# A nanobody for catechol-2,3-dioxygenase: design review

## The starting design and how it sat

The target was catechol-2,3-dioxygenase from Pseudomonadota, an enzyme that opens the ring of catechol. The binder was a nanobody, and both chains are numbered sequentially from their first residue.

Target sequence: MTPAIGHVALTVRDLPAMTAFYRDTLGLAPLGGDGETARLGAGGRTLLELRGDTAARPRDPRQAGLFHTAFLLPDRADLARWLRHAAENCVRLTGASDHGVSEAIYLDDPEGNGIEIYWDRPASEWQRDDDRIEMFTRRLDLDDLLSLADAPWQGAPEGSSVGHVHLQVGDLDRADGFFAGELALTRTFDGQGGAWYGWNGYHHHLAGNTWNSRGAGPRDPQMAGLAEVVIGDPRRAGQAITDPWGTRFRFV

Starting nanobody: DVQLQESGGGSVQAGGSLTLSCTASGLFIINSGMGWYRQAPGKERELIATIDIMSPPKYKDSVQGRFIITRDNTGDNTKSTVTLQMNRLKPEDTAVYYCNTEDLLKNTDTWGQGTRVTVSS

Here is the predicted structure of the unmutated complex.
């Protein structure tokens, strides 16, 4: 069994607005909830849990926690259809990049949590050297991508997943000890102020950076944002562990 | 809009060091490349160093091992400072140095006004 990200849970200050955003902008289908929670996903699979807490402090972009939740679409045409949807609805993007292994589009949710939406090039095309997988940041040709948008966006299709989670941390050496040790991830790539990790040859299921959070200690437990990363790993089901900054990882 | 503020130029004797600084504001750090170019009198502007979030810094061969580019954020995703530490300077490094940032989403470049570096023999 290969471990993978199952879903993430976010503490949110405005549950109705955030639910509407992930439903309408991202196209995640509502899967249930109660007056204080909402689950959203694709093909009946939960990809995101929202936990309402109107008393939570606003997210502080300098503390450790979530940098991006990355939603993986099955095909390049799915990403193209989403991009057209975003353009037609005046969705504000924060970035778009070709990473070699993937093409990715970035935005923020209304409470400032980062989002990546992407598709992977075939794994046979990735440049590998032992456990290392080449990644870079280059301009994404948006006109070429849009040329594949041959149908309206109808929501995240079945087969969509949380491909990876990118965290901001206080120290990359301490993060490596936890990610490689406790999570048993393999480091697949090193960047400027960041490190990328994957299970079983995937380019990355987890990344950490210190771009805004260098030297940060444990995060404020009353702050909105990332509450939990849920990892699919039946061998560890029922376990939960916490990284040096208070980020909780639960296994199912 | 991206705004650039450059500093750190001046005159130095051959073998000396200088540090150039460029603060970019109004950019998204994950979606930006930053670098330094230079233009000597009568020459074309040439790229000397680049840095982005994911790739290792890249250098023109003539400065490899002598110049060090680093990038540091100032506490939010819209501001970045790039530093070029120039060591063992030679008279042929005399040029106007330009900071550049590229917005990968908008496919646009922003240029600094230029910082003069003079290296005397």
């Amino acid at each position: 069994m290969t471990p993978a990200i199952g879903h993430v849970a976010l503490t949110v200050r405005d549950l109705p607005a955030m639910t509407a955003f992930y439903r309408d902008t991202l196209g995640l289908a509502p899967l249930g909830g109660d007056g204080e929670t909402a689950r959203l996903g694709a093909g009946g699979r939960t990809l995101l849990e929202l936990r309402g807490d109107t008393a939570a402090r606003p997210r502080d972009p300098r503390q450790a926690g979530l940098f991006h939740t990355a939603f993986l679409l099955p095909d390049r045409a799915d990403l193209a259809r989403w991009l057209r949807h975003a353009a037609e609805n005046c969705v504000r993007l924060t970035g778009a990049s070709d990473h070699g292994v993937s093409e990715a589009i970035y935005l923020d949710d209304p409470e400032g949590n980062g989002i990546e939406i992407y598709w992977d090039r075939p794994a046979s095309e990735w440049q590998r050297d032992d456990d290392r997988i080449e990644m870079f940041t280059r301009r994404l040709d948006l006109d070429d991508l849009l040329s594949l948008a041959d149908a309206p966006w109808q929501g995240a299709p079945e087969g969509s997943s949380v491909g990876h989670v990118h965290l901001q941390v206080g120290d990359l050496d301490r993060a490596d000890g936890f990610f490689a040790g406790e999570l048993a991830l393999t480091r697949t790539f090193d960047g400027q102020g960041g490190a990328w990790y994957g299970w079983n040859g995937y380019h990355h299921h987890l990344a950490g950076n210190t771009w805004n959070s260098r030297g940060a200690g444990p995060r404020d437990p009353q702050m909105a944002g990332l509450a939990e990363v849920v990892i699919g790993d039946p061998r560890r089901a029922g376990q939960a562990i916490t990284d040096p900054w208070g980020t909780r990882f639960r296994f199912v | 809009d991206v705004q650039l503020q450059e500093s750190g130029g001046g005159s130095v004797q051959a073998g000396g060091s200088l540090t150039l600084s460029c603060t970019a504001s109004g950019l998204f750090i994950i979606n930006s490349g930053m670098g330094w170019y230079r233009q000597a009198p009568g020459k074309e502007r040439e790229l000397i160093a680049t840095i982005d979030i994911m790739s290792p810094p890249k250098y023109k061969d003539s400065v490899q091992g002598r110049f060090i580019i680093t990038r540091d954020n100032t506490g939010d995703n819209t501001k970045s400072t790039v530093t070029l530490q120039m060591n063992r300077l030679k008279p042929e490094d005399t040029a106007v140095y330009y900071c550049n940032t590229e917005d990968l989403l908008k496919n646009t470049d922003t240029w600094g006004q230029g910082t003069r570096v003079t290296v005397s023999s």

Every structure and binding effect described here was calculated, not measured in a laboratory.

In the starting model, all three CDRs and part of the framework met the target. In CDR1, Phe28 lay on the target's Thr94, Ile29 on Trp211 and Ile30 on Tyr106. In CDR2, Met54 sat among the target's His99, Met135, Phe136, Phe189 and Trp196, while Ile53 shared a backbone hydrogen bond with Gln192. In CDR3, Glu102 formed a salt bridge with the target's Arg139, and Leu105 rested on Leu93 and Gly95. This design was the incumbent at the outset.

## Methionine 54 to threonine, proline 57 to serine, leucine 105 to serine

Met54 filled the largely aromatic CDR2 site described above, Leu105 covered the target's Leu93 and Gly95, and Pro57 made only slight contact with Gln192. Introduced together into the incumbent, the three substitutions produced a large predicted loss in binding, so the incumbent stayed. The mutant gave no reliable model of the complex, so no new contacts can be described. A likely reason is that two hydrophobic contact residues had become small and polar, though the three effects cannot be separated.

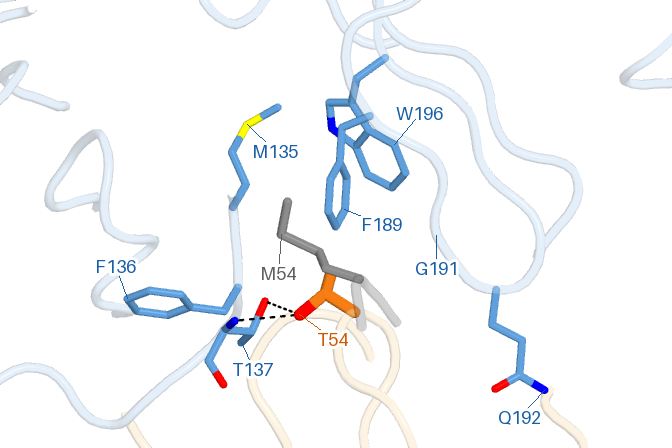
Methionine 54 to threonine in CDR2, near the target's Met135, Phe136, Phe189 and Trp196, with the old side chain gray, the new one orange and target residues blue. Here and below, any dashes link polar atoms that lie close in one sampled model; the text follows the consensus of the predictions, so the two can differ.

## Asparagine 31 to serine, serine 55 to asparagine, leucine 105 to phenylalanine

Asn31 in CDR1 lay against the target's Gly95, and its side chain hydrogen-bonded to the backbone of Ala96. Ser55 in CDR2 lightly met Phe136, Thr137 and Gln192; Leu105 was as before. The thing to know about this trio is that it was predicted to strengthen the interaction with the target, and the mutant became the incumbent. Ser31 kept Gly95 but lost the hydrogen bond, and Asn55 changed little. Phe105 reached Ala96 and Leu142 as well as Leu93 and Gly95. That wider hydrophobic contact may have helped, but the trio was never split.

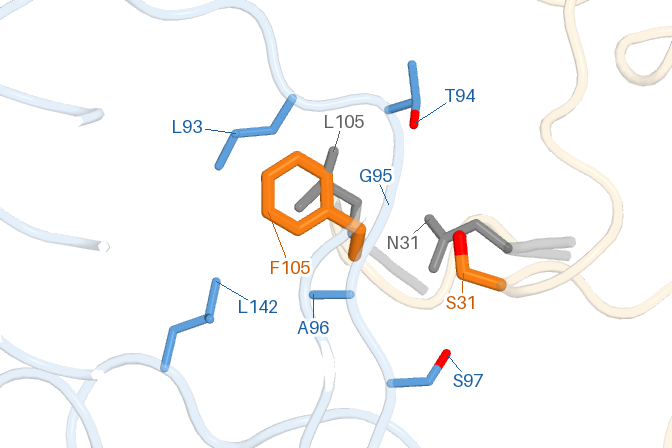
Leucine 105 to phenylalanine and asparagine 31 to serine, near the target's Leu93, Gly95, Ala96 and Leu142.

## Isoleucine 30 to phenylalanine, isoleucine 53 to phenylalanine, asparagine 107 to serine

In the incumbent, Ile30 touched the target's Phe67, Tyr106 and Trp211. Ile53 lay on Trp211 and kept its backbone bond to Gln192, while Asn107 in CDR3 packed against Arg139 and hydrogen-bonded to it. In simulations of the complex, this mutant was predicted to bind less favorably than the incumbent, which was retained. Phe30 exchanged Phe67 for His68 and His166, Phe53 kept the contacts of Ile53, and Ser107 kept only the hydrogen bond. The smaller serine may have given up useful contact with Arg139, but the loss cannot be assigned to one substitution.

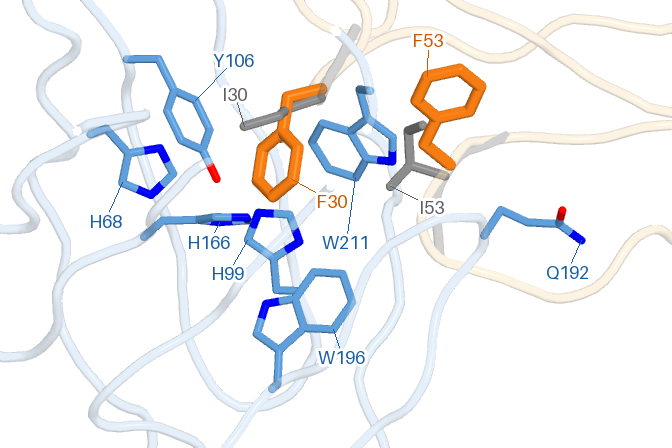
Isoleucine 30 and isoleucine 53 to phenylalanine, near the target's His68, Tyr106, His166, Gln192 and Trp211.

## Phenylalanine 105 to methionine

Phe105 covered the target's Leu93, Gly95, Ala96 and Leu142. If tested, the methionine mutant would be expected to come out about level with the incumbent, and it was not carried forward. Met105 kept all of those contacts except Leu142, and Ser31 gained a side-chain hydrogen bond to the backbone of Ala96. Methionine is also large and hydrophobic, which probably explains why it was predicted to serve nearly as well.

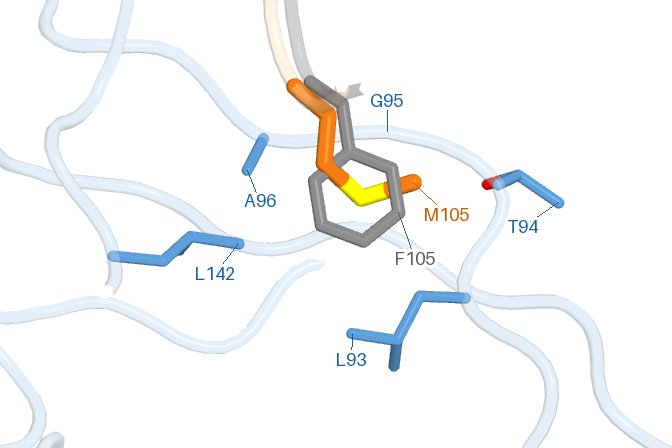
Phenylalanine 105 to methionine, near the target's Leu93, Gly95, Ala96 and Leu142.

## Phenylalanine 28 to leucine

Phe28 in CDR1 rested on the target's Thr94, Gly95 and Tyr106. Under this single substitution, predicted affinity for the target went down sharply, and the incumbent stayed. No dependable model of the mutant's interface emerged. Leucine is hydrophobic too, so the inference is that this position needed the aromatic ring, not just greasiness.

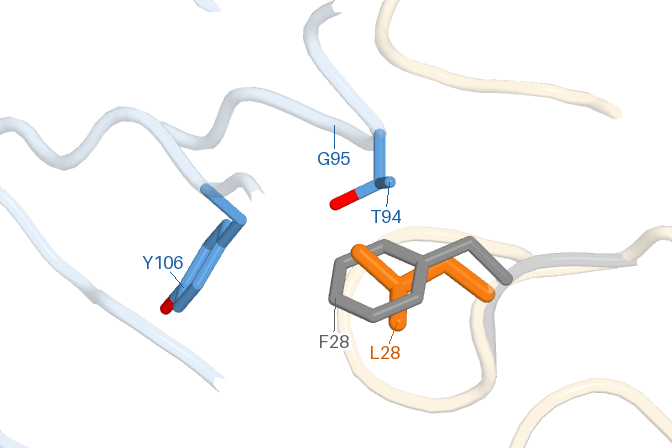
Phenylalanine 28 to leucine, near the target's Thr94, Gly95 and Tyr106.

## Lysine 106 to arginine

Lys106 in CDR3 had no steady contact with the target. Introduced into the incumbent, arginine produced a large predicted gain in binding, and the mutant became the incumbent. Arg106 itself made only slight contact with the target's Leu93 and Thr94. Elsewhere, Ile53 reached Trp196, Pro57 settled on Gln192, and Phe28 exchanged Gly95 for Phe67. Positive charge was present before and after, so charge alone does not account for the gain, and the light contacts do not fully explain its size.

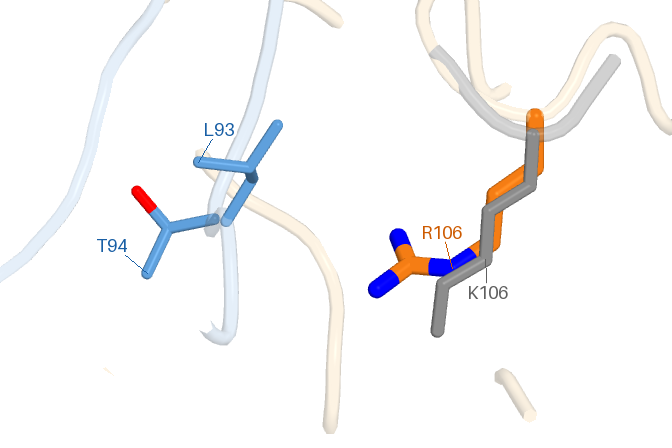
Lysine 106 to arginine, near the target's Leu93 and Thr94.

## Isoleucine 30 to tyrosine, isoleucine 51 to valine, isoleucine 53 to methionine

Ile30 touched the target's Phe67, Tyr106 and Trp211; Ile51 in CDR2 lay on Gln192; Ile53 met Trp196 and Trp211 and kept its backbone bond to Gln192. The thing to know about this combination is that it was predicted to weaken the interaction greatly, so the incumbent stayed. Tyr30 added a hydrogen bond to His68, and Val51 still met Gln192, but Met53 lost Trp196. Asn73 in the framework also lost its backbone bond to Trp211. Losing that framework anchor may have outweighed the new polar contact, though the cause remains unresolved.

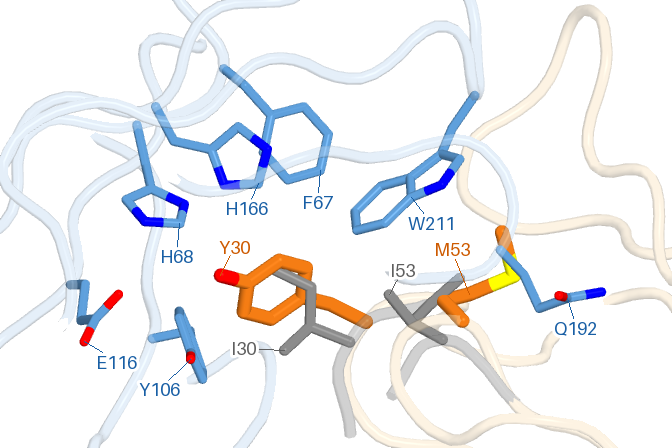
Isoleucine 30 to tyrosine and isoleucine 53 to methionine, near the target's Phe67, His68, Tyr106, Gln192 and Trp211.

## Isoleucine 53 to asparagine

This substitution changed Ile53 alone, with its contacts to the target's Trp196, Trp211 and Gln192. In simulations, the mutant was predicted to bind about as favorably as the incumbent, which was kept. Asn53 lost Trp196 but hydrogen-bonded to Thr137, while the backbone bond to Gln192 and the contact with Trp211 remained. The new polar contact probably offset the lost hydrophobic one.

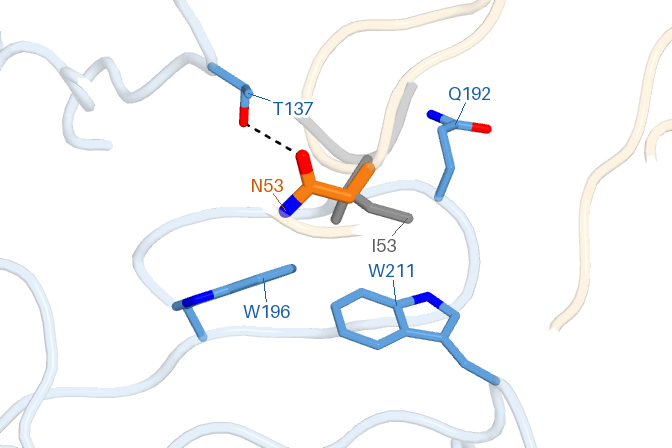
Isoleucine 53 to asparagine, near the target's Thr137, Gln192, Trp196 and Trp211.

## Phenylalanine 105 to glutamine

Phe105 now touched the target's Leu93, Thr94, Gly95, Ala96 and Leu142. If tested, the glutamine mutant would be expected to fall far behind the incumbent, which stayed. Gln105 retained only a side-chain hydrogen bond to the backbone of Leu93, and CDR2 lost several contacts with Gln192 and Trp196. A polar side chain was probably a poor replacement on this mainly hydrophobic patch.

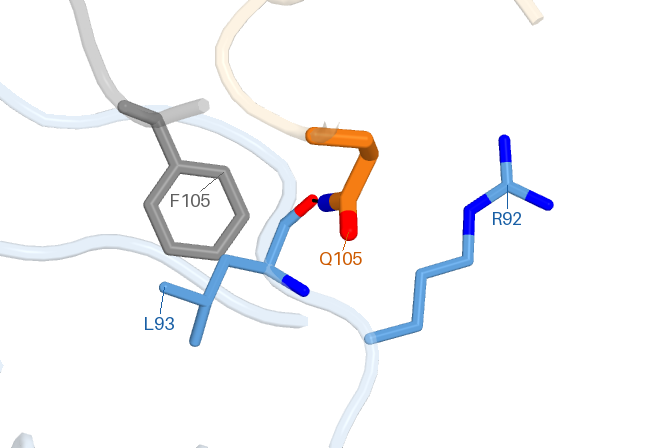
Phenylalanine 105 to glutamine, with the old binder laid onto the new pose, near the target's Arg92 and Leu93.

## Isoleucine 29 to leucine, phenylalanine 105 to tyrosine, asparagine 107 to leucine

Ile29 lay on the target's Trp211, Phe105 on its patch from Leu93 to Ala96 plus Leu142, and Asn107 on Arg139. Under these three substitutions, predicted affinity went down sharply, and the incumbent stayed. Leu29 and Leu107 kept their partners, and Tyr105 lost only Thr94. Tyrosine's added hydroxyl may have suited the hydrophobic patch poorly, but the direct contacts do not explain so large a loss.

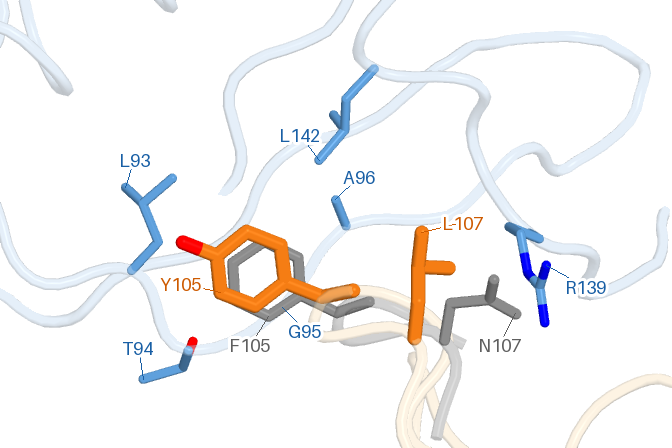
Phenylalanine 105 to tyrosine and asparagine 107 to leucine, near the target's Leu93, Ala96, Arg139 and Leu142.

## Serine 31 to glutamate, phenylalanine 105 to tyrosine, asparagine 107 to leucine

Ser31 rested on the target's Gly95 and Ala96; Phe105 and Asn107 had the contacts just described. Introduced into the incumbent, this trio produced a large predicted loss in binding and was not carried forward. Glu31 hydrogen-bonded to Ser97 and to the backbone of Ala96, yet Tyr105 lost Leu93 and Thr94. Lost hydrophobic contact at position 105 may have contributed, but no single substitution can be blamed.

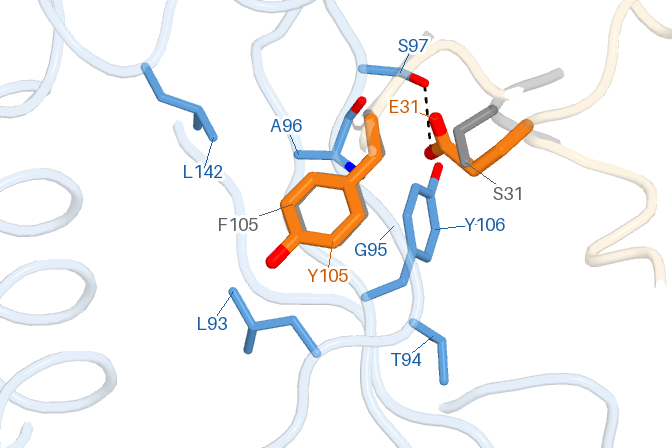
Phenylalanine 105 to tyrosine and serine 31 to glutamate, near the target's Leu93, Gly95, Ala96, Ser97 and Leu142.

## Isoleucine 53 to proline

Ile53 still met the target's Trp196 and Trp211 and kept its backbone bond to Gln192. The thing to know about proline here is that it was predicted to weaken the interaction, and the incumbent stayed. Pro53 kept Trp211 and the backbone bond but lost Trp196. Proline probably gave up hydrophobic contact without the polar replacement that asparagine had supplied.

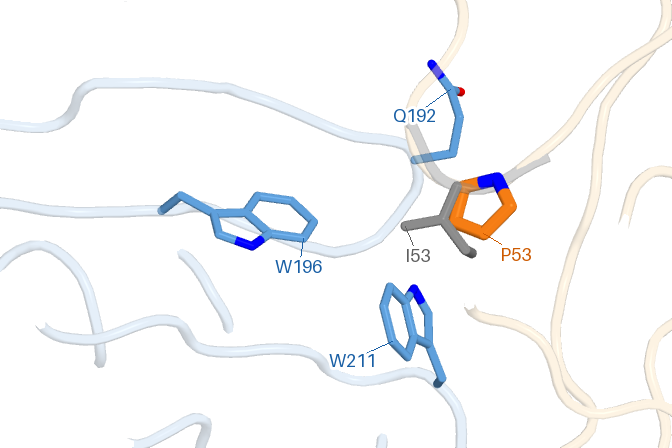
Isoleucine 53 to proline, near the target's Gln192, Trp196 and Trp211.

## Phenylalanine 28 to isoleucine, asparagine 55 to isoleucine, proline 57 to asparagine

Phe28 touched the target's Phe67, Thr94 and Tyr106, Asn55 lightly met Phe136 and Gln192, and Pro57 lay on Gln192. In simulations, this mutant was predicted to bind far less favorably than the incumbent, which stayed. It yielded no trustworthy interface model. Loss of the aromatic ring at position 28 is a plausible contributor, given the leucine result, but the other two substitutions may also have mattered.

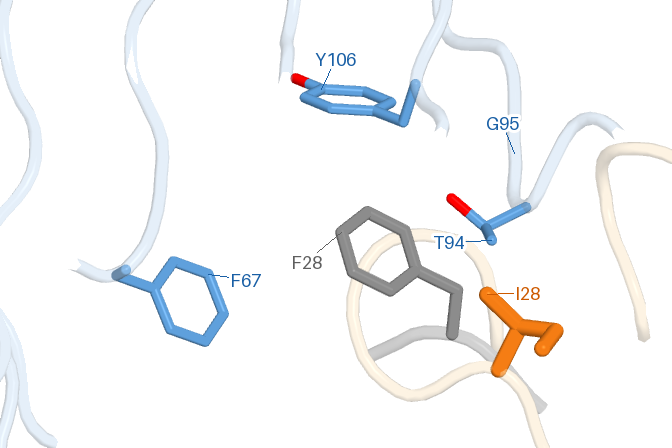
Phenylalanine 28 to isoleucine, near the target's Phe67, Thr94 and Tyr106.

## Arginine 106 to asparagine

Arg106 made slight contact with the target's Leu93 and Thr94. If tested, the asparagine mutant would be expected to come out far behind the incumbent, which was kept. Asn106 had no steady contact, and Ile53 and Pro57 lost Trp196 and Gln192 respectively. Asparagine is shorter and uncharged, so it probably could not replace arginine's reach, though the lost contacts seem modest for the size of the effect.

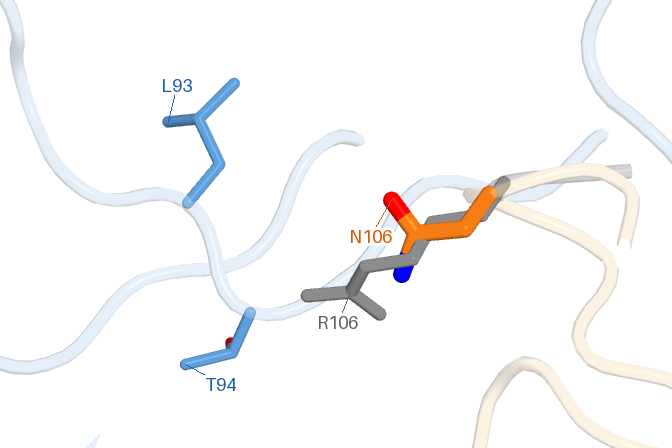
Arginine 106 to asparagine, near the target's Leu93 and Thr94.

## Asparagine 55 to lysine

Asn55 lightly touched the target's Phe136 and Gln192. Under this substitution, predicted affinity held about steady, and the incumbent stayed. The backbone of Lys55 hydrogen-bonded to Gln192, and the backbone of Ile30 gained a bond to Thr137. The original side chain's contacts were light, which may be why replacing it was predicted to cost little.

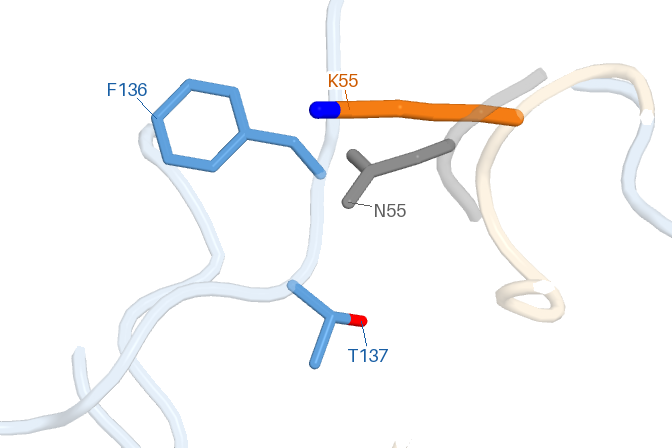
Asparagine 55 to lysine, near the target's Phe136 and Thr137.

## Serine 31 to glutamine

Ser31 lay on the target's Gly95 and Ala96. Introduced into the incumbent, glutamine produced a large predicted loss in binding, and the incumbent stayed. Gln31 hydrogen-bonded to Ser97 and to the backbone of Ala96, but Phe28 lost Phe67, and Ile53 and Pro57 lost contacts in CDR2. The longer side chain may have disturbed the surrounding fit enough to outweigh its new bonds.

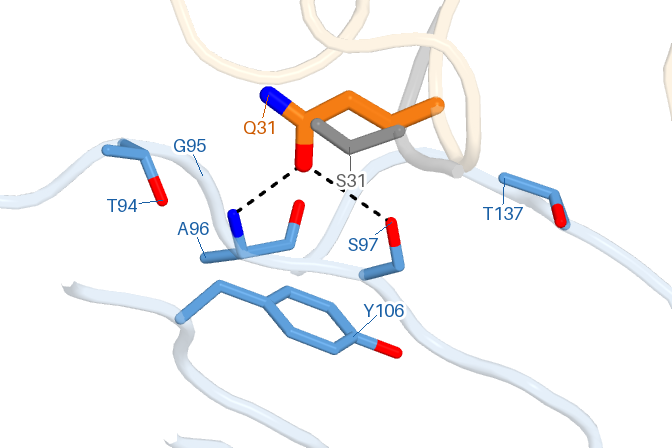
Serine 31 to glutamine, near the target's Gly95, Ala96, Ser97 and Tyr106.

## Serine 31 to asparagine, aspartate 52 to leucine, proline 57 to isoleucine

Ser31 lay on the target's Gly95 and Ala96, Asp52 in CDR2 barely met Gln192, and Pro57 rested on Gln192. The thing to know about this trio is that it was predicted to strengthen the interaction, and the mutant became the incumbent. Asn31 made light contacts from Thr94 to Ser97 and with Tyr106 and Thr137. Leu52 met Thr137, Ile57 kept Gln192, and Asn73 hydrogen-bonded to Asn212. Replacing a charged side chain with a hydrophobic one at position 52 may have helped, but the gain belongs to the trio.

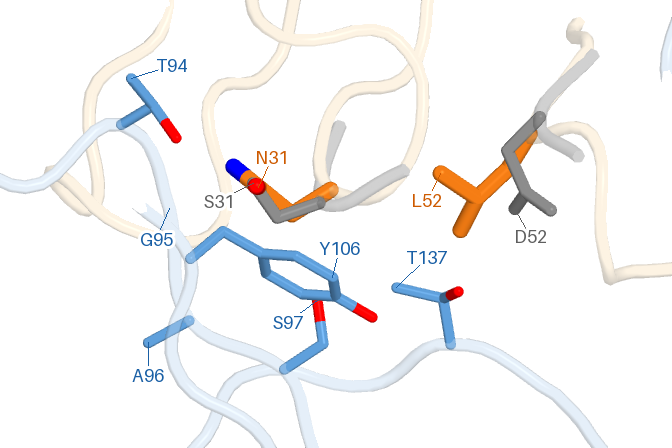
Serine 31 to asparagine and aspartate 52 to leucine, near the target's Gly95, Ala96, Ser97, Tyr106 and Thr137.

## The final design

That last mutant was the overall best, with much stronger predicted binding than the starting design. It differed from the start at positions 52, 55, 57, 105 and 106; position 31 had returned to asparagine.

Final nanobody: DVQLQESGGGSVQAGGSLTLSCTASGLFIINSGMGWYRQAPGKERELIATILIMNPIKYKDSVQGRFIITRDNTGDNTKSTVTLQMNRLKPEDTAVYYCNTEDLFRNTDTWGQGTRVTVSS

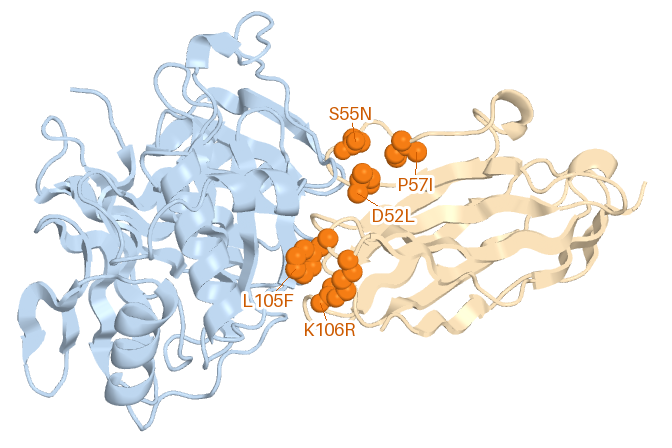
The whole final complex, with the target pale blue, the binder pale orange and the side chains that differ from the start shown as orange spheres.

## What this target wants from a binder

The predictions favor an aromatic anchor at position 28, against the target's Phe67, Thr94 and Tyr106; leucine alone was predicted to be very costly there. Position 105 wants a large hydrophobic side chain over Leu93, Ala96 and Leu142. Phenylalanine and methionine were predicted to be nearly equal, glutamine came out poorly, and tyrosine appeared only in losing combinations.

Arginine is the predicted choice at position 106, where both lysine and asparagine were expected to be much weaker, although the contacts do not fully show why. Position 31 favors a short side chain near Gly95 and Ala96. Serine and asparagine both appeared in designs with predicted gains, whereas glutamine alone was predicted to be harmful despite extra hydrogen bonds.

In CDR2, the predictions favor isoleucine or asparagine at position 53, while proline is best avoided. Position 55 tolerates asparagine or lysine. Keeping methionine 54 in its largely aromatic site is sensible, though its replacement was tried only alongside others. Leucine 52 and isoleucine 57 are promising against Thr137 and Gln192, but their separate contributions remain unknown.